Side-chain substitutions in a minibinder against a Stenotrophomonas ankyrin repeat protein

The site on this ankyrin repeat domain-containing protein from Stenotrophomonas posed a problem of mixed chemistry. Its loops were rich in aspartate and glutamate, while aromatic and aliphatic side chains lay among them and on the neighbouring helices. A binder had to cover the nonpolar surface without stripping water from carboxylates and leaving them unpaired.

Target sequence: MSATDPELKRLLARFDDYHTFEGCELTCPESHGIDDDTPLHVAAFNNDVELLKGLMPFVTNIDVLGDIGLTPMANAVINEGFEAVVYLLSCGADPMILDEVGDSVLEIMKRRPVFNELVEQIESGSPGKVRGR

Starting minibinder, 86 residues: MSEEVFERALKNPIIFKGRILYVDYDENLDIFTILSKENLSREEIREILKGDPRLKDIKYDIKVLKLPPVGGGVKYVPIDVVIRRL

Predicted complex (target, then binder):
């Protein structure tokens, strides 16, 4: 039995009117809704970095699979939530996880020009920029 | 969901099993938004999309996100349907 932290309960209550969680008990950021998406997936899809930061202390699997085998970061990529993607990467989300159709998160990013610079950083190990003078 | 998407969808009614639904499509994101007074099953969503000419001859899967109700007097459940082309 996990004790529910009052802060976590307050954060999860923000999902009470989402029909994707109708009839589902939300006890952690990885609690699955009707179609397998979790609160973490929804926050990522909405590019809600503030909510992601609030949930992160309670996250045990940042790469939990949701609807059609997508991770929360994949949800952010699909809806072009650049800030959420960057935040999730900084938290250790894995861009190489494959979805049900065999695409990695990185492969999905490559189809979206908004991520071009980020993809280059991921693939190259991101050589630091020289601080000029 | 944005007011722009909501207002745009209301201009595109469809009839599905005797019910009036409203559909918006964002071609840049490849996301359909369906406004429905009633909840829709994944199978019903697939049936609605099967009739859409923008998906003719396309093999795809769907990801479904059901959003909080919107609207003033009449409440709609917005459903974002992400198209995953195969």
């Amino acid at each position: 039995m996990s004790a529910t932290d009052p802060e976590l309960k307050r954060l999860l209550a923000r999902f009470d009117d989402y029909h994707t969680f109708e009839g589902c008990e939300l006890t952690c950021p990885e609690s699955h809704g009707i179609d397998d998406d979790t609160p973490l997936h929804v926050a990522a899809f909405n590019n809600d970095v503030e909510l992601l930061k609030g949930l992160m202390p309670f996250v045990t699997n940042i790469d939990v699979l949701g609807d059609i085998g997508l991770t929360p970061m994949a949800n952010a990529v699909i809806n072009e939530g650049f800030e959420a993607v960057v935040y999730l990467l900084s938290c250790g989300a894995d861009p190489m996880i494959l979805d049900e159709v065999g695409d990695s998160v990185l492969e999905i990013m490559k189809r979206r020009p908004v991520f071009n610079e980020l993809v280059e950083q991921i693939e190259s190990g991101s050589p630091g920029k020289v601080r000029g003078r | 969901m944005s007011e722009e998407v909501f207002e745009r969808a209301l201009k595109n009614p469809i009839i599905f099993k005797g019910r009036i639904l409203y559909v918006d499509y964002d071609e840049n994101l490849d996301i359909f938004t369906i406004l429905s007074k009633e909840n829709l099953s994944r199978e019903e969503i697939r049936e609605i999309l099967k009739g859409d000419p923008r998906l003719k001859d396309i093999k795809y899967d769907i990801k479904v996100l059901k959003l909080p109700p919107v609207g003033g007097g009449v409440k709609y459940v917005p459903i974002d349907v992400v198209i995953r082309r195969l």

All structures and outcomes here came from computational prediction, and none was measured. Each trial was made on, and compared with, the best design up to that point, called the parent.

The starting binder met the target mainly through its fourth and fifth strands and the loop between them. Its Arg42, Lys63 and Arg84 formed salt bridges with target aspartates, while its Leu65 and Val82 rested on target Phe45.

The first trial combined Ile31Leu with Arg42Lys and was predicted to diminish binding greatly. In the parent, Ile31 on the binder's third strand grazed target Phe45 and Asn79, and Arg42 on its second helix formed salt bridges with target Asp35 and Asp67. The variant could not be placed reliably on the target. Lysine may have spanned those carboxylates less well than arginine, but this trial alone could not separate the substitutions.

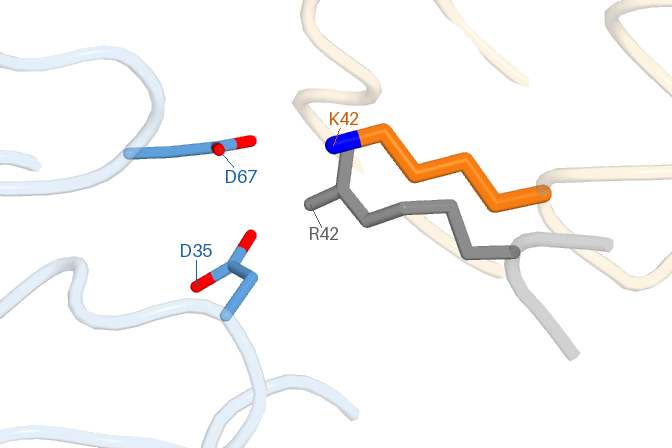
Arg42Lys beside target Asp35 and Asp67, with the old side chain in gray, the new one in orange and target residues in blue. Only one of the repeated predictions is pictured each time, with dashes for its possible hydrogen bonds; the description keeps to bonds found in a majority of the models.

Arg42Glu, tried alone, was predicted to diminish binding sharply, and no dependable arrangement of the complex emerged. The substitution put a negative charge where arginine had paired with target Asp35 and Asp67, so attraction had probably given way to repulsion.

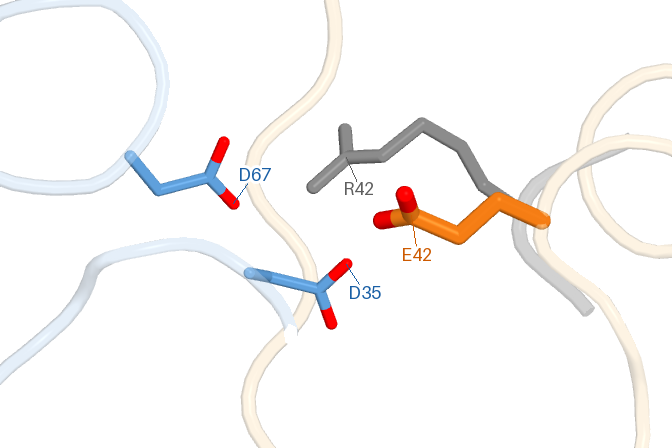
Arg42Glu laid onto the parent's pose, with target Asp35 and Asp67.

Leu67Gln was predicted to boost binding greatly. In the binder loop after the fourth strand, leucine had only brushed target Asp17, Tyr18 and His19, whereas glutamine made a hydrogen bond to target Asn46. An amide with a partner plausibly suited this polar spot better than a poorly buried hydrocarbon. The variant became the parent.

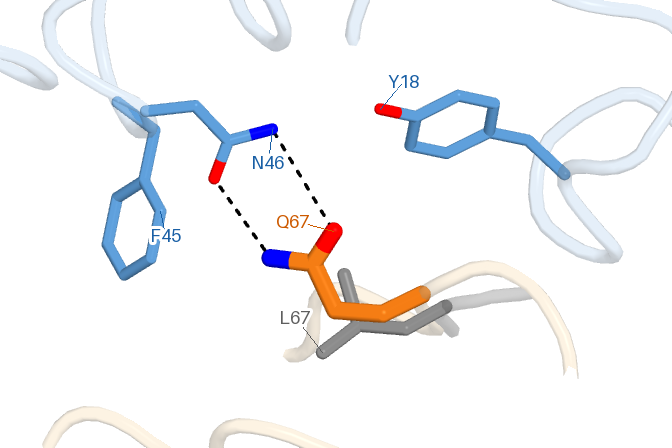
Leu67Gln with target Tyr18, Phe45 and Asn46.

The next trial, Lys66Glu, was predicted to diminish binding by a wide margin. On the binder's fourth strand, lysine had lain against target His19, with a backbone hydrogen bond to target Thr20. Glutamate kept only the His19 contact. Binder Val77 also lost touch with that histidine, although binder Lys63 gained a hydrogen bond to the backbone of target Asp67. The likeliest cost was the added negative charge near an acidic surface.

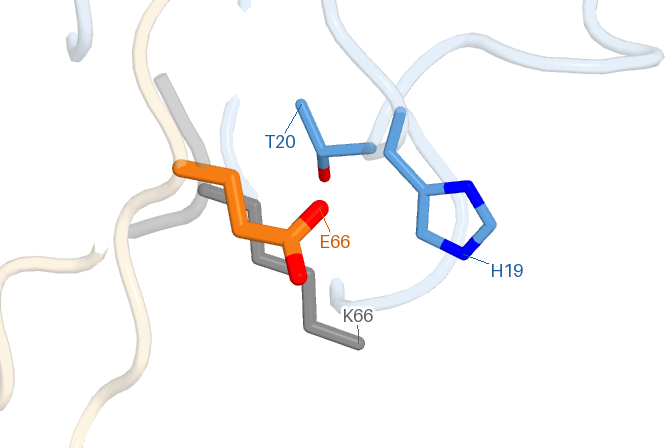
Lys66Glu with target His19 and Thr20.

Leu29Gln was predicted to diminish binding severely. The parent's leucine, in a loop, had leaned on target Glu80, and with glutamine the binder's position became uncertain. A nonpolar side chain may have fitted better against the hydrocarbon part of that glutamate, but so modest a contact did not readily explain the size of the loss.

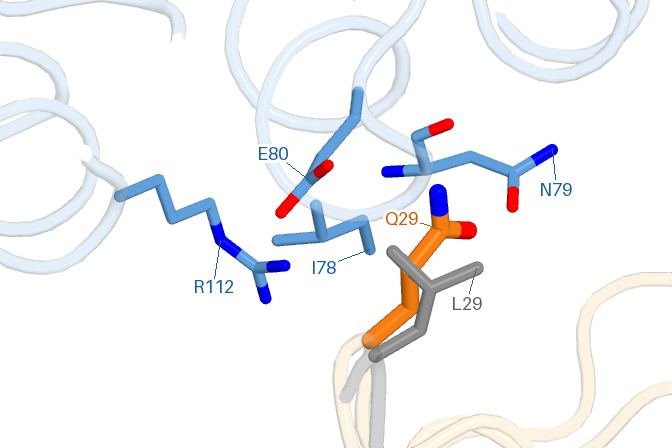
Leu29Gln overlaid on the parent's pose, with target Ile78, Asn79, Glu80 and Arg112.

Together, Lys63Asn and Arg84Glu were predicted to diminish binding greatly. Binder Lys63, on the fourth strand, had formed a salt bridge with target Asp37 and a hydrogen bond to Asn75, while running alongside target Asp67, Ile68, Leu70 and Ile78. Binder Arg84, on the fifth strand, had touched target Ile68 and paired with Asp99 and Asp103, despite the nearby positive charge of target Arg111. The variant yielded no trustworthy complex. Asparagine lacked lysine's reach and charge, and glutamate would have faced aspartates, so either substitution could have been responsible.

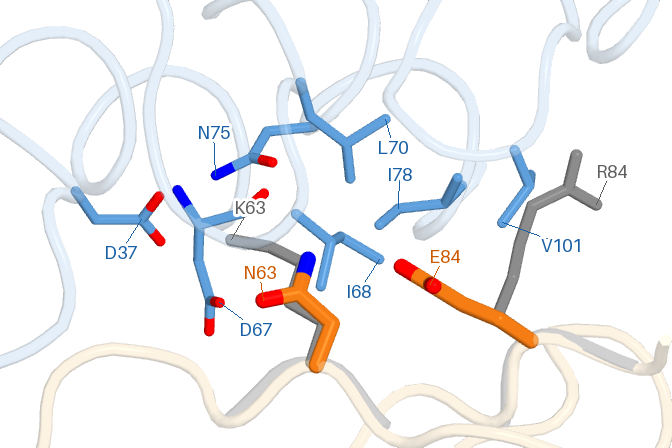
Lys63Asn and Arg84Glu laid onto the parent's pose, with target Asp37, Asp67, Ile68, Leu70, Asn75, Ile78 and Val101.

Ile31Val was predicted to diminish binding steeply. In this parent, binder Ile31 sat against target Phe45, and the valine variant could not be positioned with confidence. Valine is just one carbon smaller, which suggested that side-chain volume mattered here, whether at the interface or within the binder's own fold.

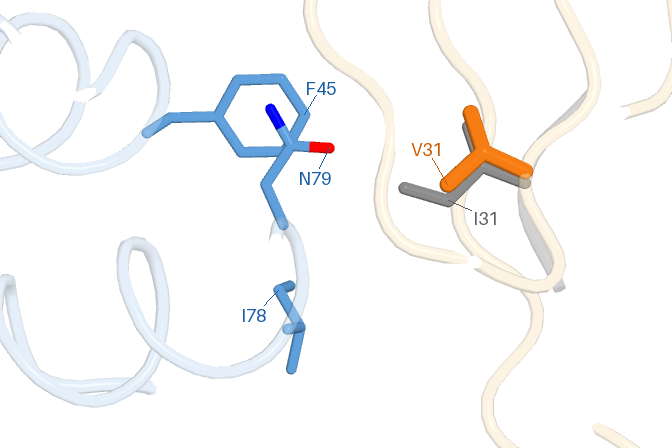
Ile31Val with target Phe45, Ile78 and Asn79.

With Lys66Tyr, predicted binding was essentially unchanged, and the parent was retained. Tyrosine stayed against target His19 without the backbone hydrogen bond to target Thr20, and binder Asn39 gained a contact with that histidine. Since glutamate had lost the same bond and fared much worse, the comparison pointed to its negative charge as the trouble.

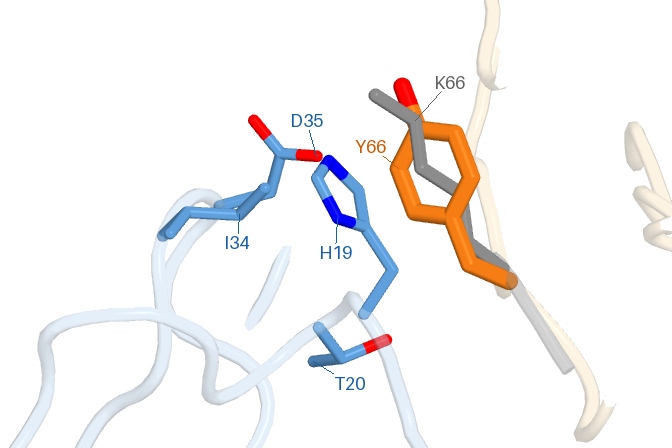
Lys66Tyr with target His19, Thr20, Ile34 and Asp35.

Asn39Tyr was predicted to diminish binding greatly. The asparagine, in a binder loop, had been only lightly in contact with target His19 and Glu22. The larger ring may have crowded them or disturbed the loop, but without a reliable model of the variant complex the cause stayed open.

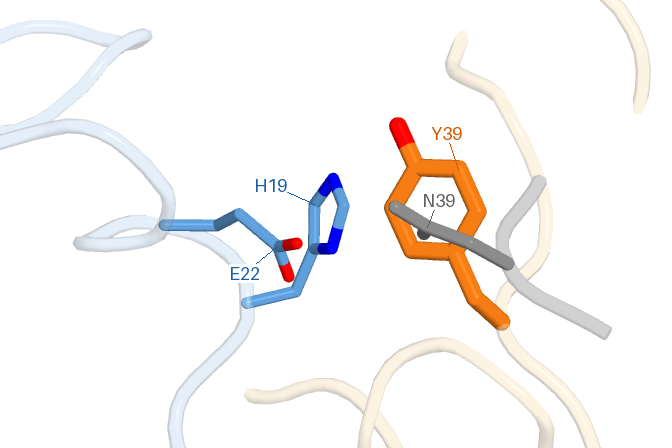
Asn39Tyr with target His19 and Glu22.

The trial of Lys66Arg was predicted to boost binding. Arginine preserved the contact with target His19 and the backbone hydrogen bond to Thr20, and it also settled against target Thr20 and Ile34 and formed a salt bridge with Asp35. Its longer side chain and broad guanidinium group apparently reached a carboxylate that lysine had missed. Nearby, binder Asn39 now touched target His19 and hydrogen bonded to Glu22, and binder Val64 met target Asp35. Arg66 joined Gln67 in the parent.

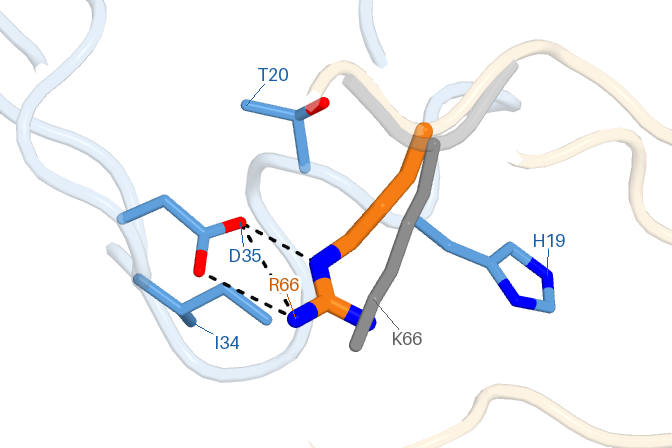
Lys66Arg with target His19, Thr20, Ile34 and Asp35.

Pairing Asn39Gln with Val64Asn was predicted to diminish binding sharply, and left the binding geometry unresolved. Glutamine lengthened the binder side chain that had engaged target His19 and Glu22. Asparagine replaced a fourth-strand valine that had rested on target Asp35 and made a backbone hydrogen bond to target Asp67. Asparagine generally favors strands less than valine does, but the loss could not be assigned to either change.

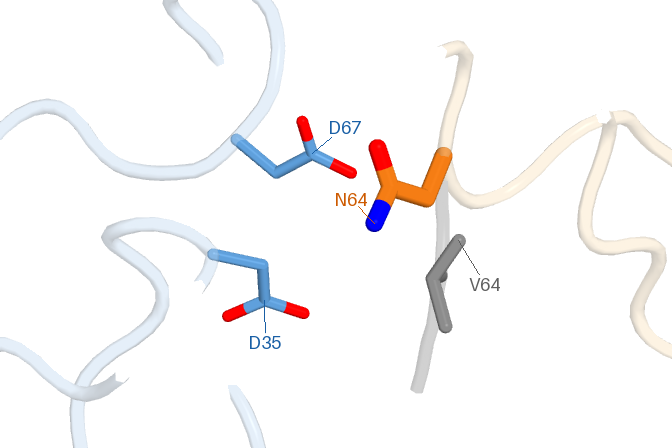
Val64Asn with target Asp35 and Asp67.

On its own, Val64His was predicted to diminish binding greatly. No credible placement was found to show what became of valine's contacts with target Asp35 and Asp67. A compact, beta-branched residue may have held the strand in position for its backbone hydrogen bond, in a space ill suited to an imidazole ring.

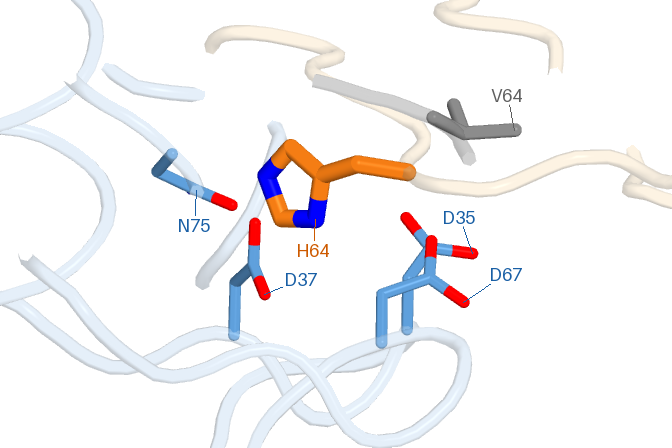
Val64His superimposed on the parent's pose, with target Asp35, Asp37, Asp67 and Asn75.

Asp80Trp was predicted to diminish binding. At this position on the binder's fifth strand, both aspartate and tryptophan lay against target Phe45, so the indole found no new partner. Meanwhile binder Gln67 lost its hydrogen bond to target Asn46, binder Leu65 left target Val42, and binder Lys63 no longer pressed against target Asn75. The added bulk seemed to have unsettled the surrounding interface.

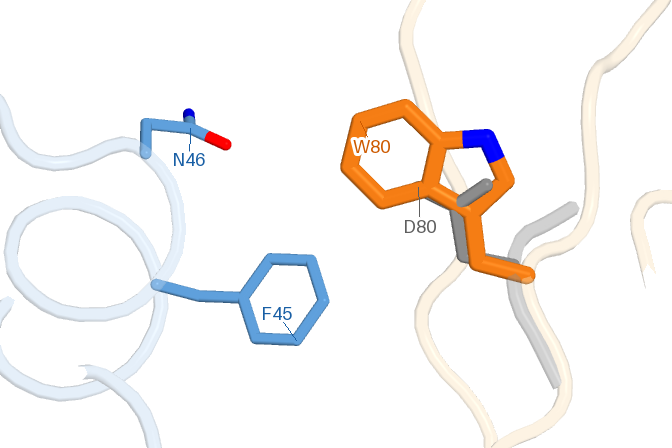
Asp80Trp with target Phe45 and Asn46.

A trial combining Leu29Tyr and Val64His was predicted to diminish binding severely. Rings replaced both the leucine beside target Glu80 and the valine beside target Asp35 and Asp67, and the complex was poorly defined. Val64His had already produced a large loss alone, so the result showed only that tyrosine did not rescue it.

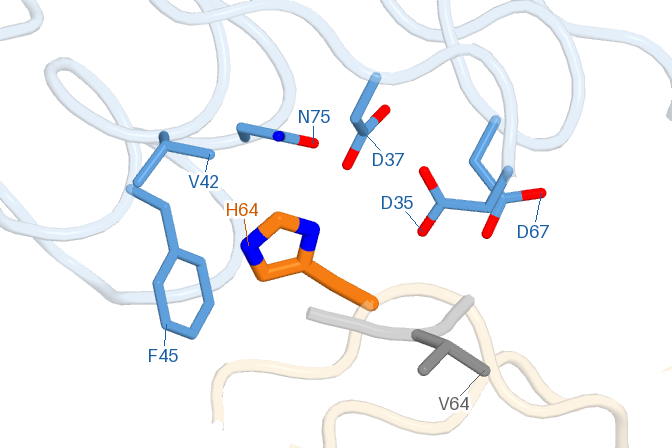
Val64His with target Asp35, Asp37, Val42, Phe45, Asp67 and Asn75.

Val64Tyr with Gln67Asn was predicted to diminish binding greatly, with no convincing fit to the target. Tyrosine put a large ring where valine had met target Asp35, and asparagine shortened the amide side chain that had reached target Asn46. Crowding and lost reach were both plausible, and their shares were unknown.

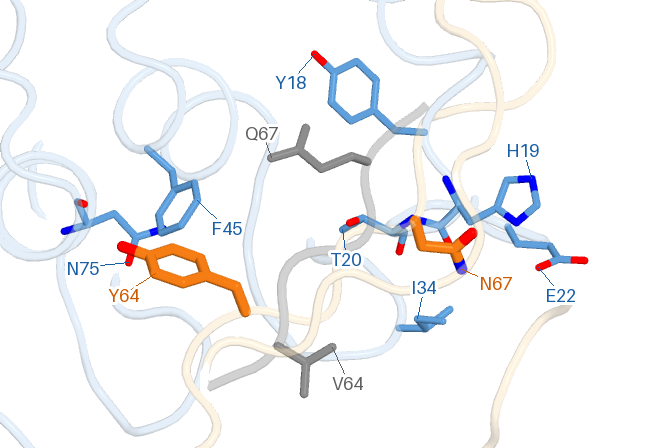
Gln67Asn and Val64Tyr laid onto the parent's pose, with target Tyr18, His19, Thr20, Glu22, Ile34, Phe45 and Asn75.

Asp61Leu with Leu65Val was predicted to boost binding. Both lay on the binder's fourth strand. Aspartate had sat close to the like charge of target Glu100, and the leucine replacing it made a nonpolar contact with target Ile68. At position 65, valine kept the contact with target Phe45 but gave up the one with target Val42. Binder Lys63 also gained contact with target Ile78. Relief of repulsion, new hydrophobic burial and valine's preference for strands could each have helped, though neither substitution was tested alone. Both were carried forward.

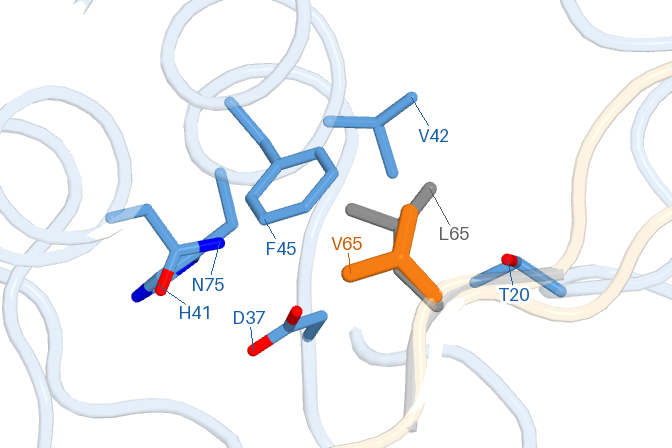
Leu65Val with target Thr20, Asp37, His41, Val42, Phe45 and Asn75.

Ile31Leu by itself left predicted binding about level and was not kept. Leucine only skimmed target Phe45 and Asn79, where isoleucine had sat against Phe45, and binder Lys63 lost its close fit with target Asn75. Tolerance of leucine but not valine suggested that volume counted for more than the Phe45 contact itself. The result also pointed to Arg42Lys as the likelier cause of the loss in the first trial, although the parent had changed since then.

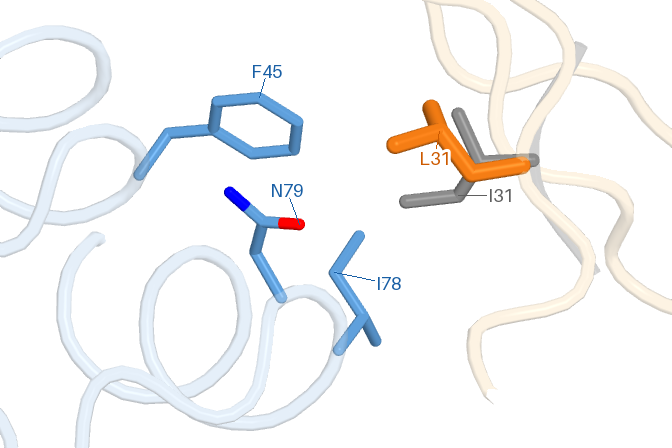
Ile31Leu with target Phe45, Ile78 and Asn79.

Lys63Arg was predicted to diminish binding greatly. Arginine kept the salt bridge with target Asp37, the hydrogen bond to Asn75 and the contacts with target Asp67, Ile68 and Leu70, but no longer nestled against target Asn75 and Ile78. The pocket may have suited lysine's slim chain and small ammonium group better than a flat guanidinium, though the contact changes were modest for so large an effect.

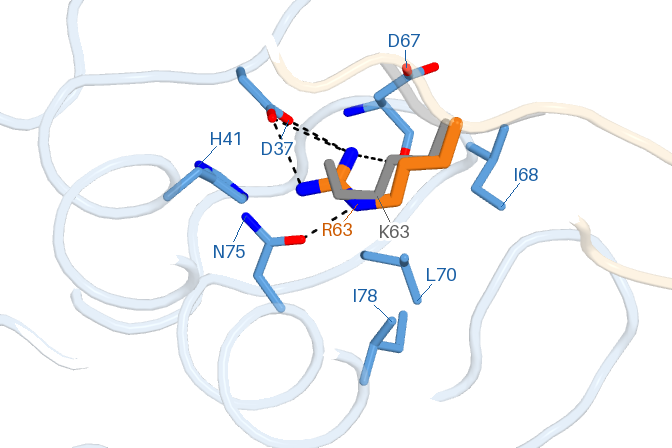
Lys63Arg with target Asp37, His41, Asp67, Ile68, Leu70, Asn75 and Ile78.

The best design overall carried Asp61Leu, Leu65Val, Lys66Arg and Leu67Gln, which together were predicted to boost binding greatly over the start.

Final sequence: MSEEVFERALKNPIIFKGRILYVDYDENLDIFTILSKENLSREEIREILKGDPRLKDIKYLIKVVRQPPVGGGVKYVPIDVVIRRL

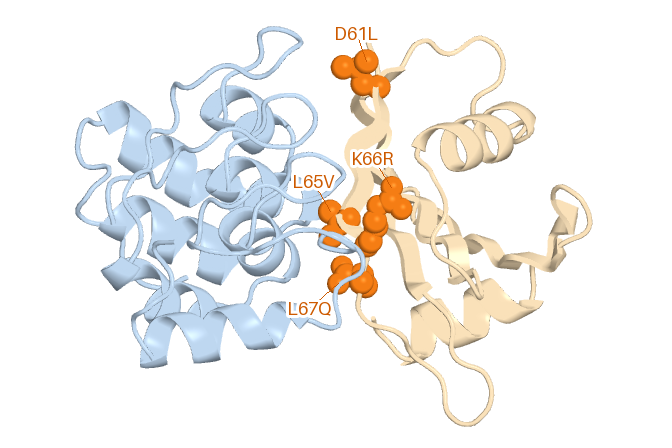
The final complex, with the target in pale blue, the binder in pale orange and the side chains that differ from the start as orange spheres.

The predictions favored a binder that met the target's aspartates with positive side chains of the appropriate shape. That meant arginine at binder position 42 for target Asp35 and Asp67, lysine at 63 for the pocket around target Asp37, and arginine at 66 for target Asp35. Binder Arg84 paired with target Asp99 and Asp103, although it was never varied alone. Among neutral polar residues, the favored ones were glutamine at binder position 67, reaching target Asn46, and asparagine at 39, beside target Glu22.

Around these, the predictions favored aliphatic side chains on the binder: leucine at 29, isoleucine or leucine at 31, valine at 64, and leucine at 61 together with valine at 65, facing target Ile68 and Phe45. They argued against negative charge at binder positions 42 and 66, rings at 39, 64 and 80, glutamine at 29 and a smaller side chain at 31. Even exchanging lysine and arginine called for care, since the same swap was predicted to boost binding at position 66 and to diminish it greatly at 63.